# Reading a minibinder interface, one side chain at a time

The target is tRNA (guanine-N(7)-)-methyltransferase from Desulfoluna, possibly a single domain of it: MAKKKLMRYEEIHNFPNVIYTEIVDAENRIVSRNWDEHAFEKAQDTVVEIGCGRGEYCIDLARRNPHKNYVGVDLKADRLYIGALKAKEEGLTNVMFVRIRVEYLIPFLGDQKLSEAWITFPDPYNRTVNGRKRLTAGTFLDVYRHIVEPGALLHLKTDDPTLYEFSLESLKENGAEILFHTNDLYSVTEELGDATAVQTTYEKRYIKEGRLIKYIRFCLN

The starting design is a 67-residue minibinder: MSEEEKKEEERKELLELLKDGVVELKERLNMLKNAINEGSIEKMKETSQKVKDTAQGMKWIIEDLEQ

In silico complex, binder last:
Amino acid sequence: MAKKKLMRYEEIHNFPNVIYTEIVDAENRIVSRNWDEHAFEKAQDTVVEIGCGRGEYCIDLARRNPHKNYVGVDLKADRLYIGALKAKEEGLTNVMFVRIRVEYLIPFLGDQKLSEAWITFPDPYNRTVNGRKRLTAGTFLDVYRHIVEPGALLHLKTDDPTLYEFSLESLKENGAEILFHTNDLYSVTEELGDATAVQTTYEKRYIKEGRLIKYIRFCLN
Amino acid sequence: MSEEEKKEEERKELLELLKDGVVELKERLNMLKNAINEGSIEKMKETSQKVKDTAQGMKWIIEDLEQ
């Protein structure tokens, strides 16, 4: 029996692993609740996944790295519900989810800085007119630069060749340091840690379909 | 199906979901009214929370429509 989609929207506000946000004044764009290190059980380095969808990637990262905290960020509440429920049922205490536009991460995080960022299989917005919506466009890179610690690693994984090439150009144009990139992640022999160790169900499907997974590791500061 | 057609189909689904939310909200408001008539503080707390849950869910459905 399928769960009602409405129930997901009703229940997610009460999940202990979902950080509730509220914008009370369009002129000020105030987030009613700043993020707080004490929302996690342990004060440890915090990593973000931008566009986490159903949360498979950040959940697996959190499972593999219990000494780090993870925040999954997405706009789609019904996707976040799936991730938040799974993490809650698994008893993971080092992963949280927040529904927020990327632009609002700066005021939401306040003085908190992130130690690492993952952008995994984001919407490619393949038409040229939609380039500014891509999560590696300069305006988003400016947000990431503000919210991460100096020297923080940022990661892009994608199967889309247009987004991959766009991202390389955007990073160069916006002063990023590209530390490593490949058009075919799983053909390389380098030890790439979680970039190769973590695979989502969607990534595995893309590989089975013959798609190459592209990867970029970069630094903005 | 084109990306425009997929987006329009999602929009229609969200609008139907919002209509379902209105129906649910009416039912939960009736439950609160009944709790008030009974004078049960515990039932008032429970039913008012369910009204809040539906209203907040509808707010997020509307925000998903803005995308």

The site centers on the target's N-terminal helix, including K5, L6, Y9, E10, I12, H13 and N14. Strands supply Y20, E22 and R99, while the stretch from L75 to R79 and loops bearing R101 and D123 to R127 complete the surface. The binder meets it with two helices.

All structures and binding outcomes here are computed, not measured. Each variant is compared with the parent sequence, meaning the best design so far.

## 1. D53R

Problem: Weaker or stronger: the binder with D53R?

Solution: Weaker, by prediction. On binder helix 2, D53 lies against target E10 and hydrogen-bonds to target N14. Arginine looks like a natural partner for that glutamate, yet the variant has no reliable placement on the target. A short hydrogen-bond acceptor may fit here better than a long cation.

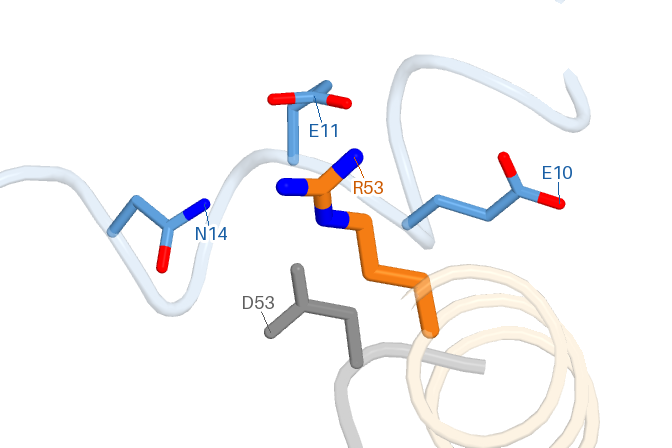
D53R near target E10, E11 and N14, with the old side chain gray, the new one orange and target residues blue. The close-ups each come from a single predicted structure, whose polar contacts are dashed; the text counts only contacts that most of the models share.

## 2. E63Q

Problem: I'm deciding whether to order the E63Q variant. Does it bind better or worse than the parent sequence?

Solution: Neither; predicted binding is about the same. E63, on helix 2, rests against target R99 and forms a salt bridge with it. Glutamine substitutes a hydrogen bond, while binder Q67 loses touch with target L75. The charge at 63 seems dispensable.

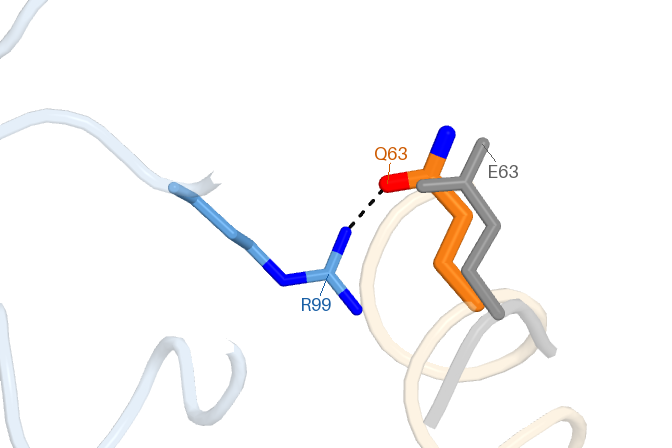
E63Q beside target R99.

## 3. Q56E

Problem: Does Q56E retain, exceed or fall short of the parent's binding?

Solution: It retains it in the model. On helix 2, Q56 leans on target H13 and hydrogen-bonds to target Y20. The similarly shaped glutamate keeps only the H13 contact, suggesting that the hydrogen bond adds little.

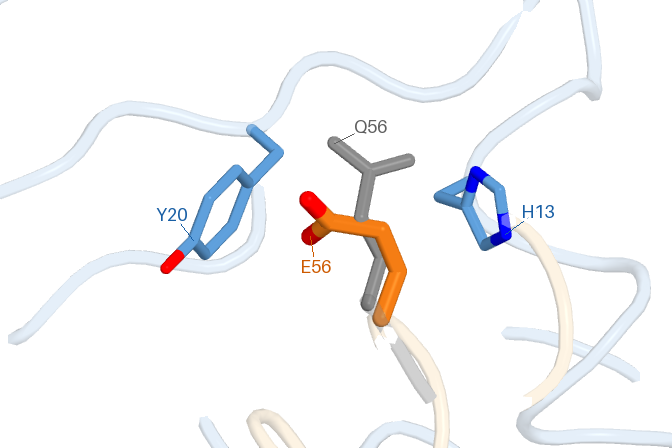
Q56E with target H13 and Y20.

## 4. I61L

Problem: Is the binder weaker or stronger with I61L?

Solution: Neither, as computed. Both hydrophobic isomers sit against target Y9 from helix 2. Elsewhere, binder L17 loses contact with target L6 and Y9, and binder E24 with L6, at no clear cost.

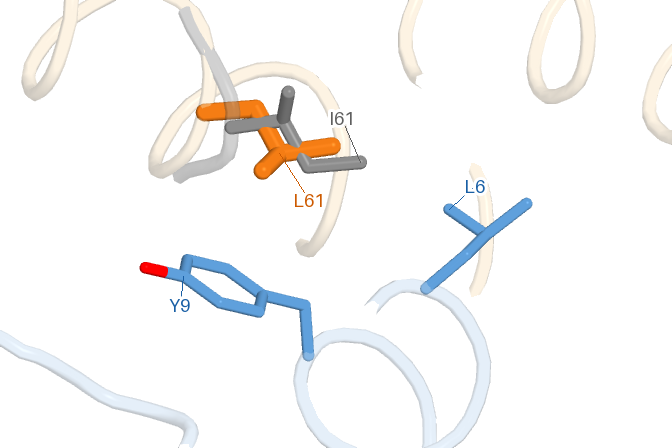
I61L near target L6 and Y9.

## 5. W60D

Problem: Before I order W60D, should I expect better or worse binding?

Solution: Worse; predicted binding drops. W60 extends from helix 2 into a pocket lined by target Y9, I12, Y20, A77 and R99. With aspartate, the model cannot settle on a bound arrangement. A small, charged group probably leaves this largely nonpolar surface uncovered.

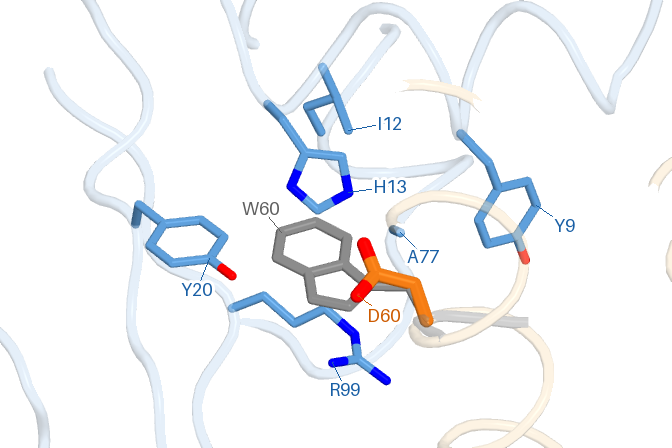
W60D laid onto the earlier design's pose, among target Y9, I12, H13, Y20, A77 and R99.

## 6. T54Y

Problem: Determine whether T54Y retains, exceeds or falls short of the parent's binding.

Solution: It is predicted to fall short. T54, on helix 2, nestles against target E10 and hydrogen-bonds to it. Tyrosine also offers a hydroxyl, but the complex becomes uncertain. Its ring may be too large for such close quarters.

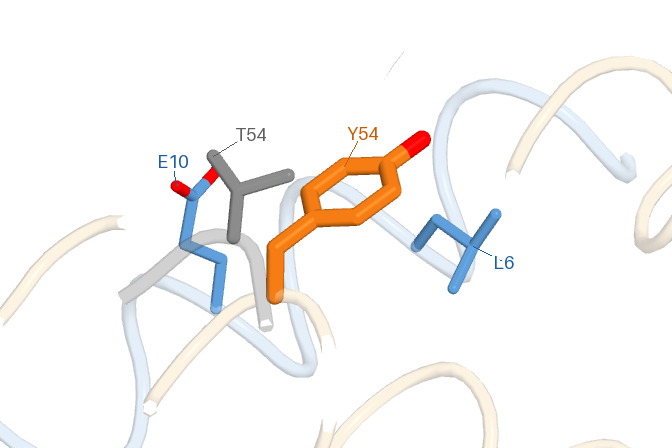
T54Y near target L6 and E10.

## 7. E13D

Problem: Weaker or stronger with E13D?

Solution: Neither, the model says. E13, on helix 1, forms a salt bridge with target K5. The shorter aspartate makes no lasting target contact, so that bridge appears to contribute little.

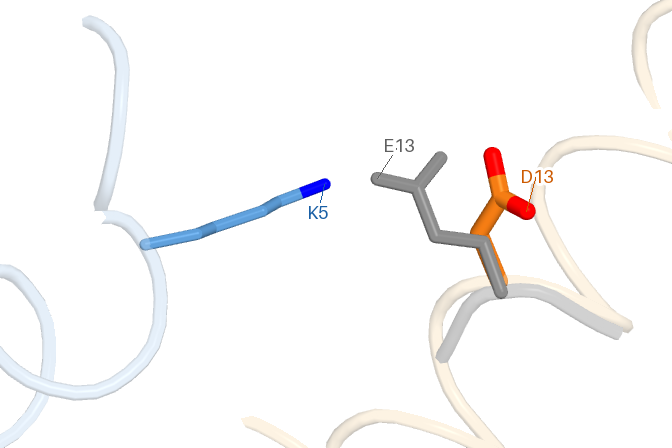
E13D beside target K5.

## 8. L17T

Problem: I'm considering ordering L17T. Does it bind better or worse than the parent?

Solution: Better; predicted binding improves. L17, on helix 1, touches target K5, L6 and Y9. Threonine keeps K5 and L6, while binder L14 takes up contact with Y9. The smaller side chain may let the helix settle more comfortably. L17T joins the parent sequence.

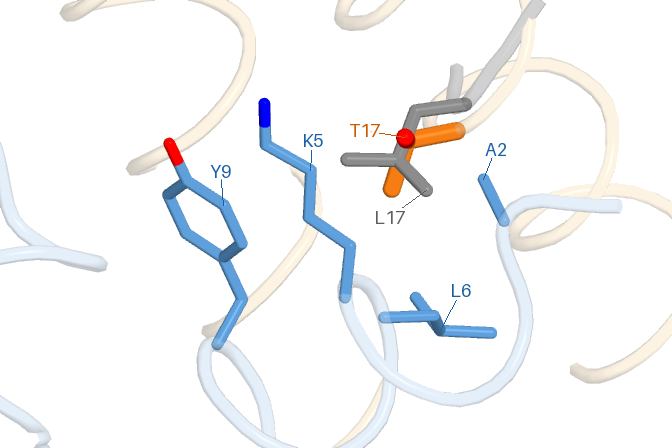
L17T with target A2, K5, L6 and Y9.

## 9. D53K

Problem: Does D53K match, exceed or fall short of the parent's binding?

Solution: It falls short in the prediction. Lysine lies against target E10 without forming a salt bridge, and aspartate's hydrogen bond to target N14 disappears. As with arginine, a nearby opposite charge does not seem to compensate for losing the short acceptor.

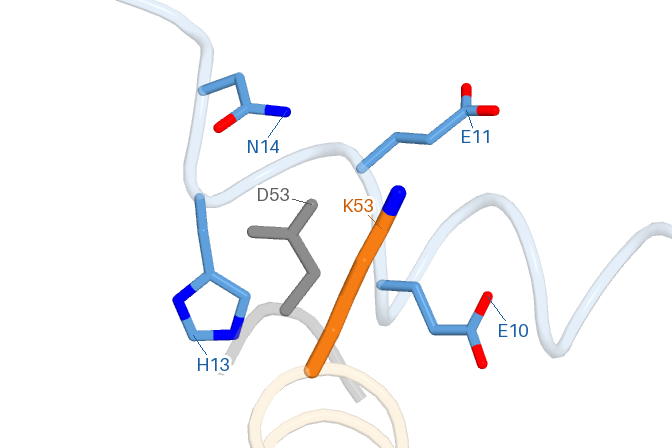
D53K among target E10, E11, H13 and N14.

## 10. R28P

Problem: Weaker or stronger: the binder carrying R28P?

Solution: Weaker, as modelled. R28, on helix 1, forms a salt bridge with target E10, whereas proline has no steady partner. Binder K50 picks up a bridge to E10 and binder T54 settles against it, but this is not enough. Proline tends to disrupt helices, so the backbone may matter as much as the lost charge.

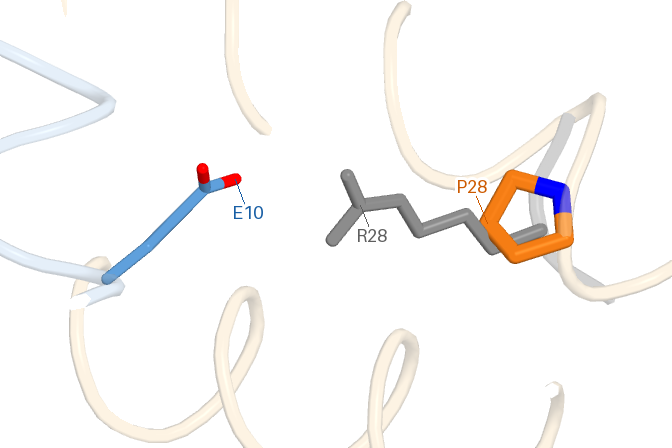
R28P near target E10.

## 11. D64E

Problem: If I order D64E, should I expect it to bind better or worse?

Solution: Far better; predicted binding rises sharply. On helix 2, D64 touches and hydrogen-bonds to target Y9 and forms a salt bridge with target R99. Glutamate keeps all this, reaches target L75 and K76, and hydrogen-bonds to the backbone of target A77. The extra methylene apparently buys enough reach to outweigh approaching the like charge of target D78.

Elsewhere, binder D53 gains a hydrogen bond to target H13 and binder T54 contacts target E10, while binder L14 and K59 let go of target Y9 and E22, respectively. D64E is carried forward alongside L17T.

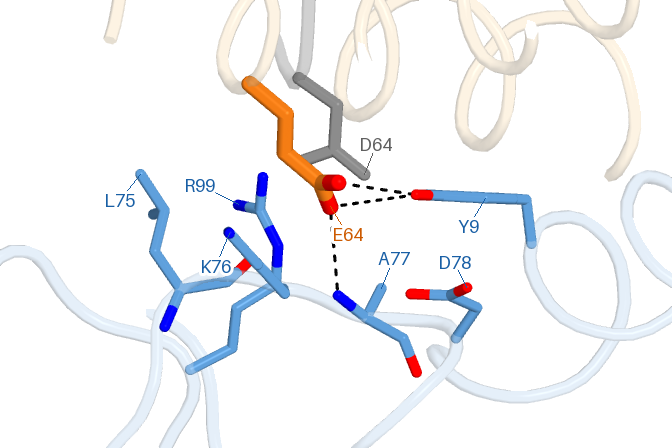
D64E among target Y9, L75, K76, A77, D78 and R99.

## 12. Q67Y

Problem: Determine whether Q67Y retains, exceeds or falls short of the parent's binding.

Solution: It retains it, by prediction. Q67, in the binder's terminal loop, touches target L75. Tyrosine also reaches target R101, and binder E3 no longer sits near the like charge of target D123. Both look helpful, so the contacts do not explain the unchanged result.

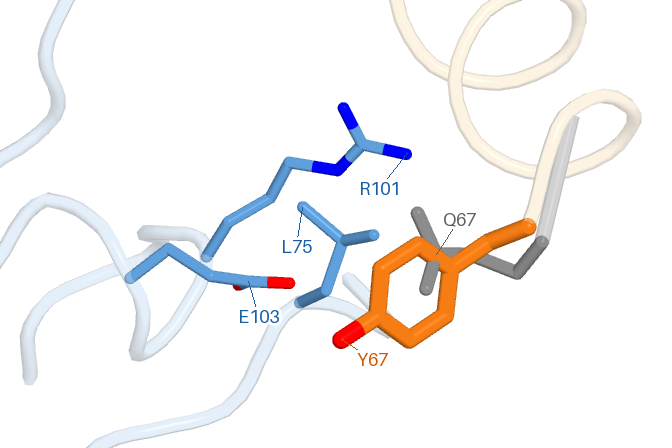
Q67Y near target L75, R101 and E103.

## 13. E64K

Problem: Is the binder weaker or stronger with E64K?

Solution: Far weaker in the model, which finds no dependable pose. Lysine cannot accept hydrogen bonds as glutamate does around target Y9 and A77, and it would likely repel target R99.

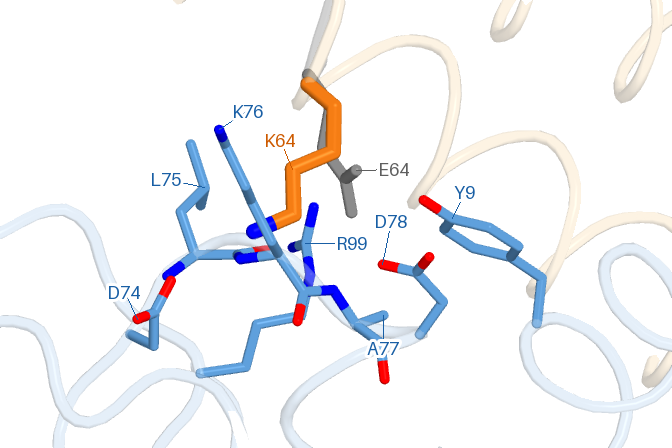
E64K laid onto the earlier design's pose, near target Y9, K76, A77, D78 and R99.

## 14. E64Y

Problem: I'm weighing an order for E64Y. Does it bind better or worse?

Solution: Far worse; predicted binding drops steeply, and the binder's placement is again uncertain. Tyrosine is bulky and lacks the charge to pair with target R99. Together, the residues tried at 64 point to a need for a carboxylate, preferably with glutamate's reach.

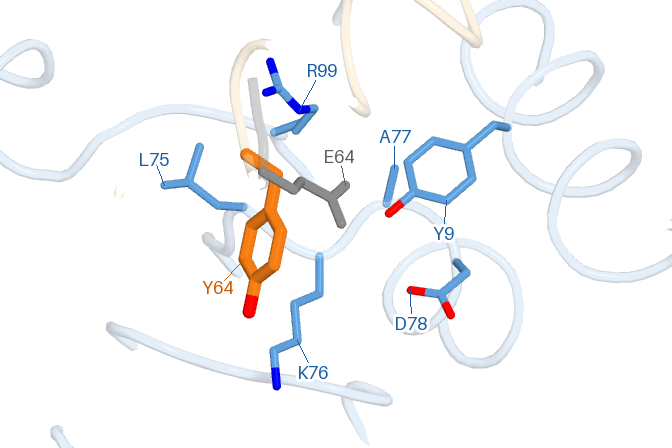
E64Y with target Y9, L75, K76, A77, D78 and R99.

## 15. W60F

Problem: Does W60F retain, exceed or fall short of the parent's binding?

Solution: It is predicted to exceed it. Like tryptophan in the parent, phenylalanine contacts target Y9, I12, H13, Y20, A77 and R99, and the backbone hydrogen bond with R99 persists. Binder L14 regains target Y9, binder Q56 rests on target Y20, and binder K59 restores its salt bridge to target E22. The smaller ring may let its neighbors close in while preserving the nonpolar cover that aspartate could not supply. W60F is kept.

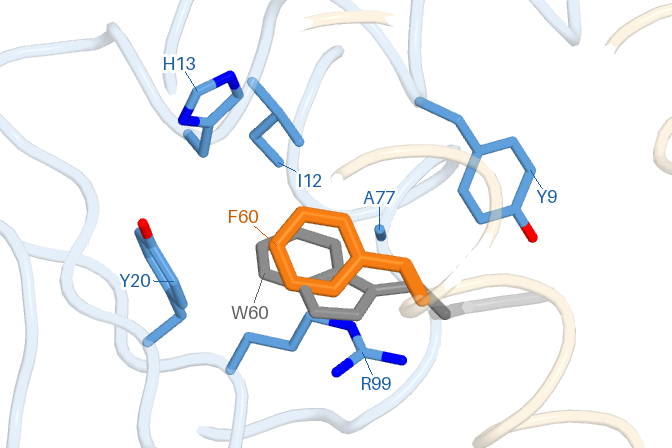
W60F among target Y9, I12, H13, Y20, A77 and R99.

## What this target wants

The best design overall, L17T/W60F/D64E, has a confidently modelled interface and is predicted to bind far better than the start.

Its sequence is: MSEEEKKEEERKELLETLKDGVVELKERLNMLKNAINEGSIEKMKETSQKVKDTAQGMKFIIEELEQ

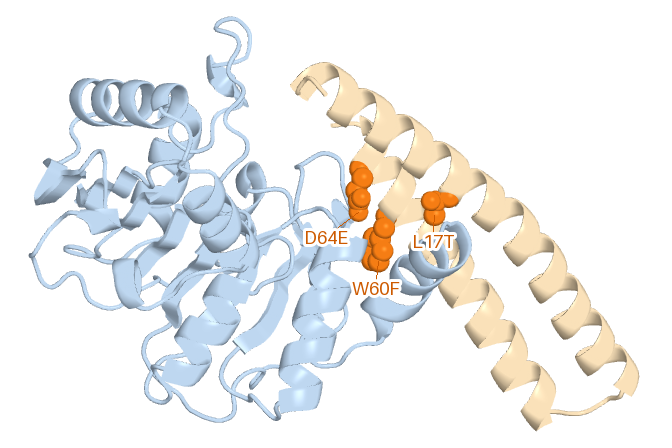
The final complex, with the target pale blue, the binder pale orange and side chains that differ from the start as orange spheres.

The predictions favor an interface anchored by binder positions 60 and 64. Position 60 wants an aromatic ring in the pocket by target Y9, I12 and Y20, with phenylalanine ahead of tryptophan. Position 64 wants glutamate, which links target Y9, R99 and the A77 backbone.

Around target E10 and N14, the models favor keeping the binder's short, polar D53 and T54, along with R28. On helix 1, threonine is preferred to leucine at 17. Binder positions 13, 56, 61, 63 and 67 tolerate the changes tried, without a predicted gain.

The changes to avoid are long cations at 53, a bulky ring at 54, proline at 28, aspartate at 60, and above all lysine or tyrosine at 64.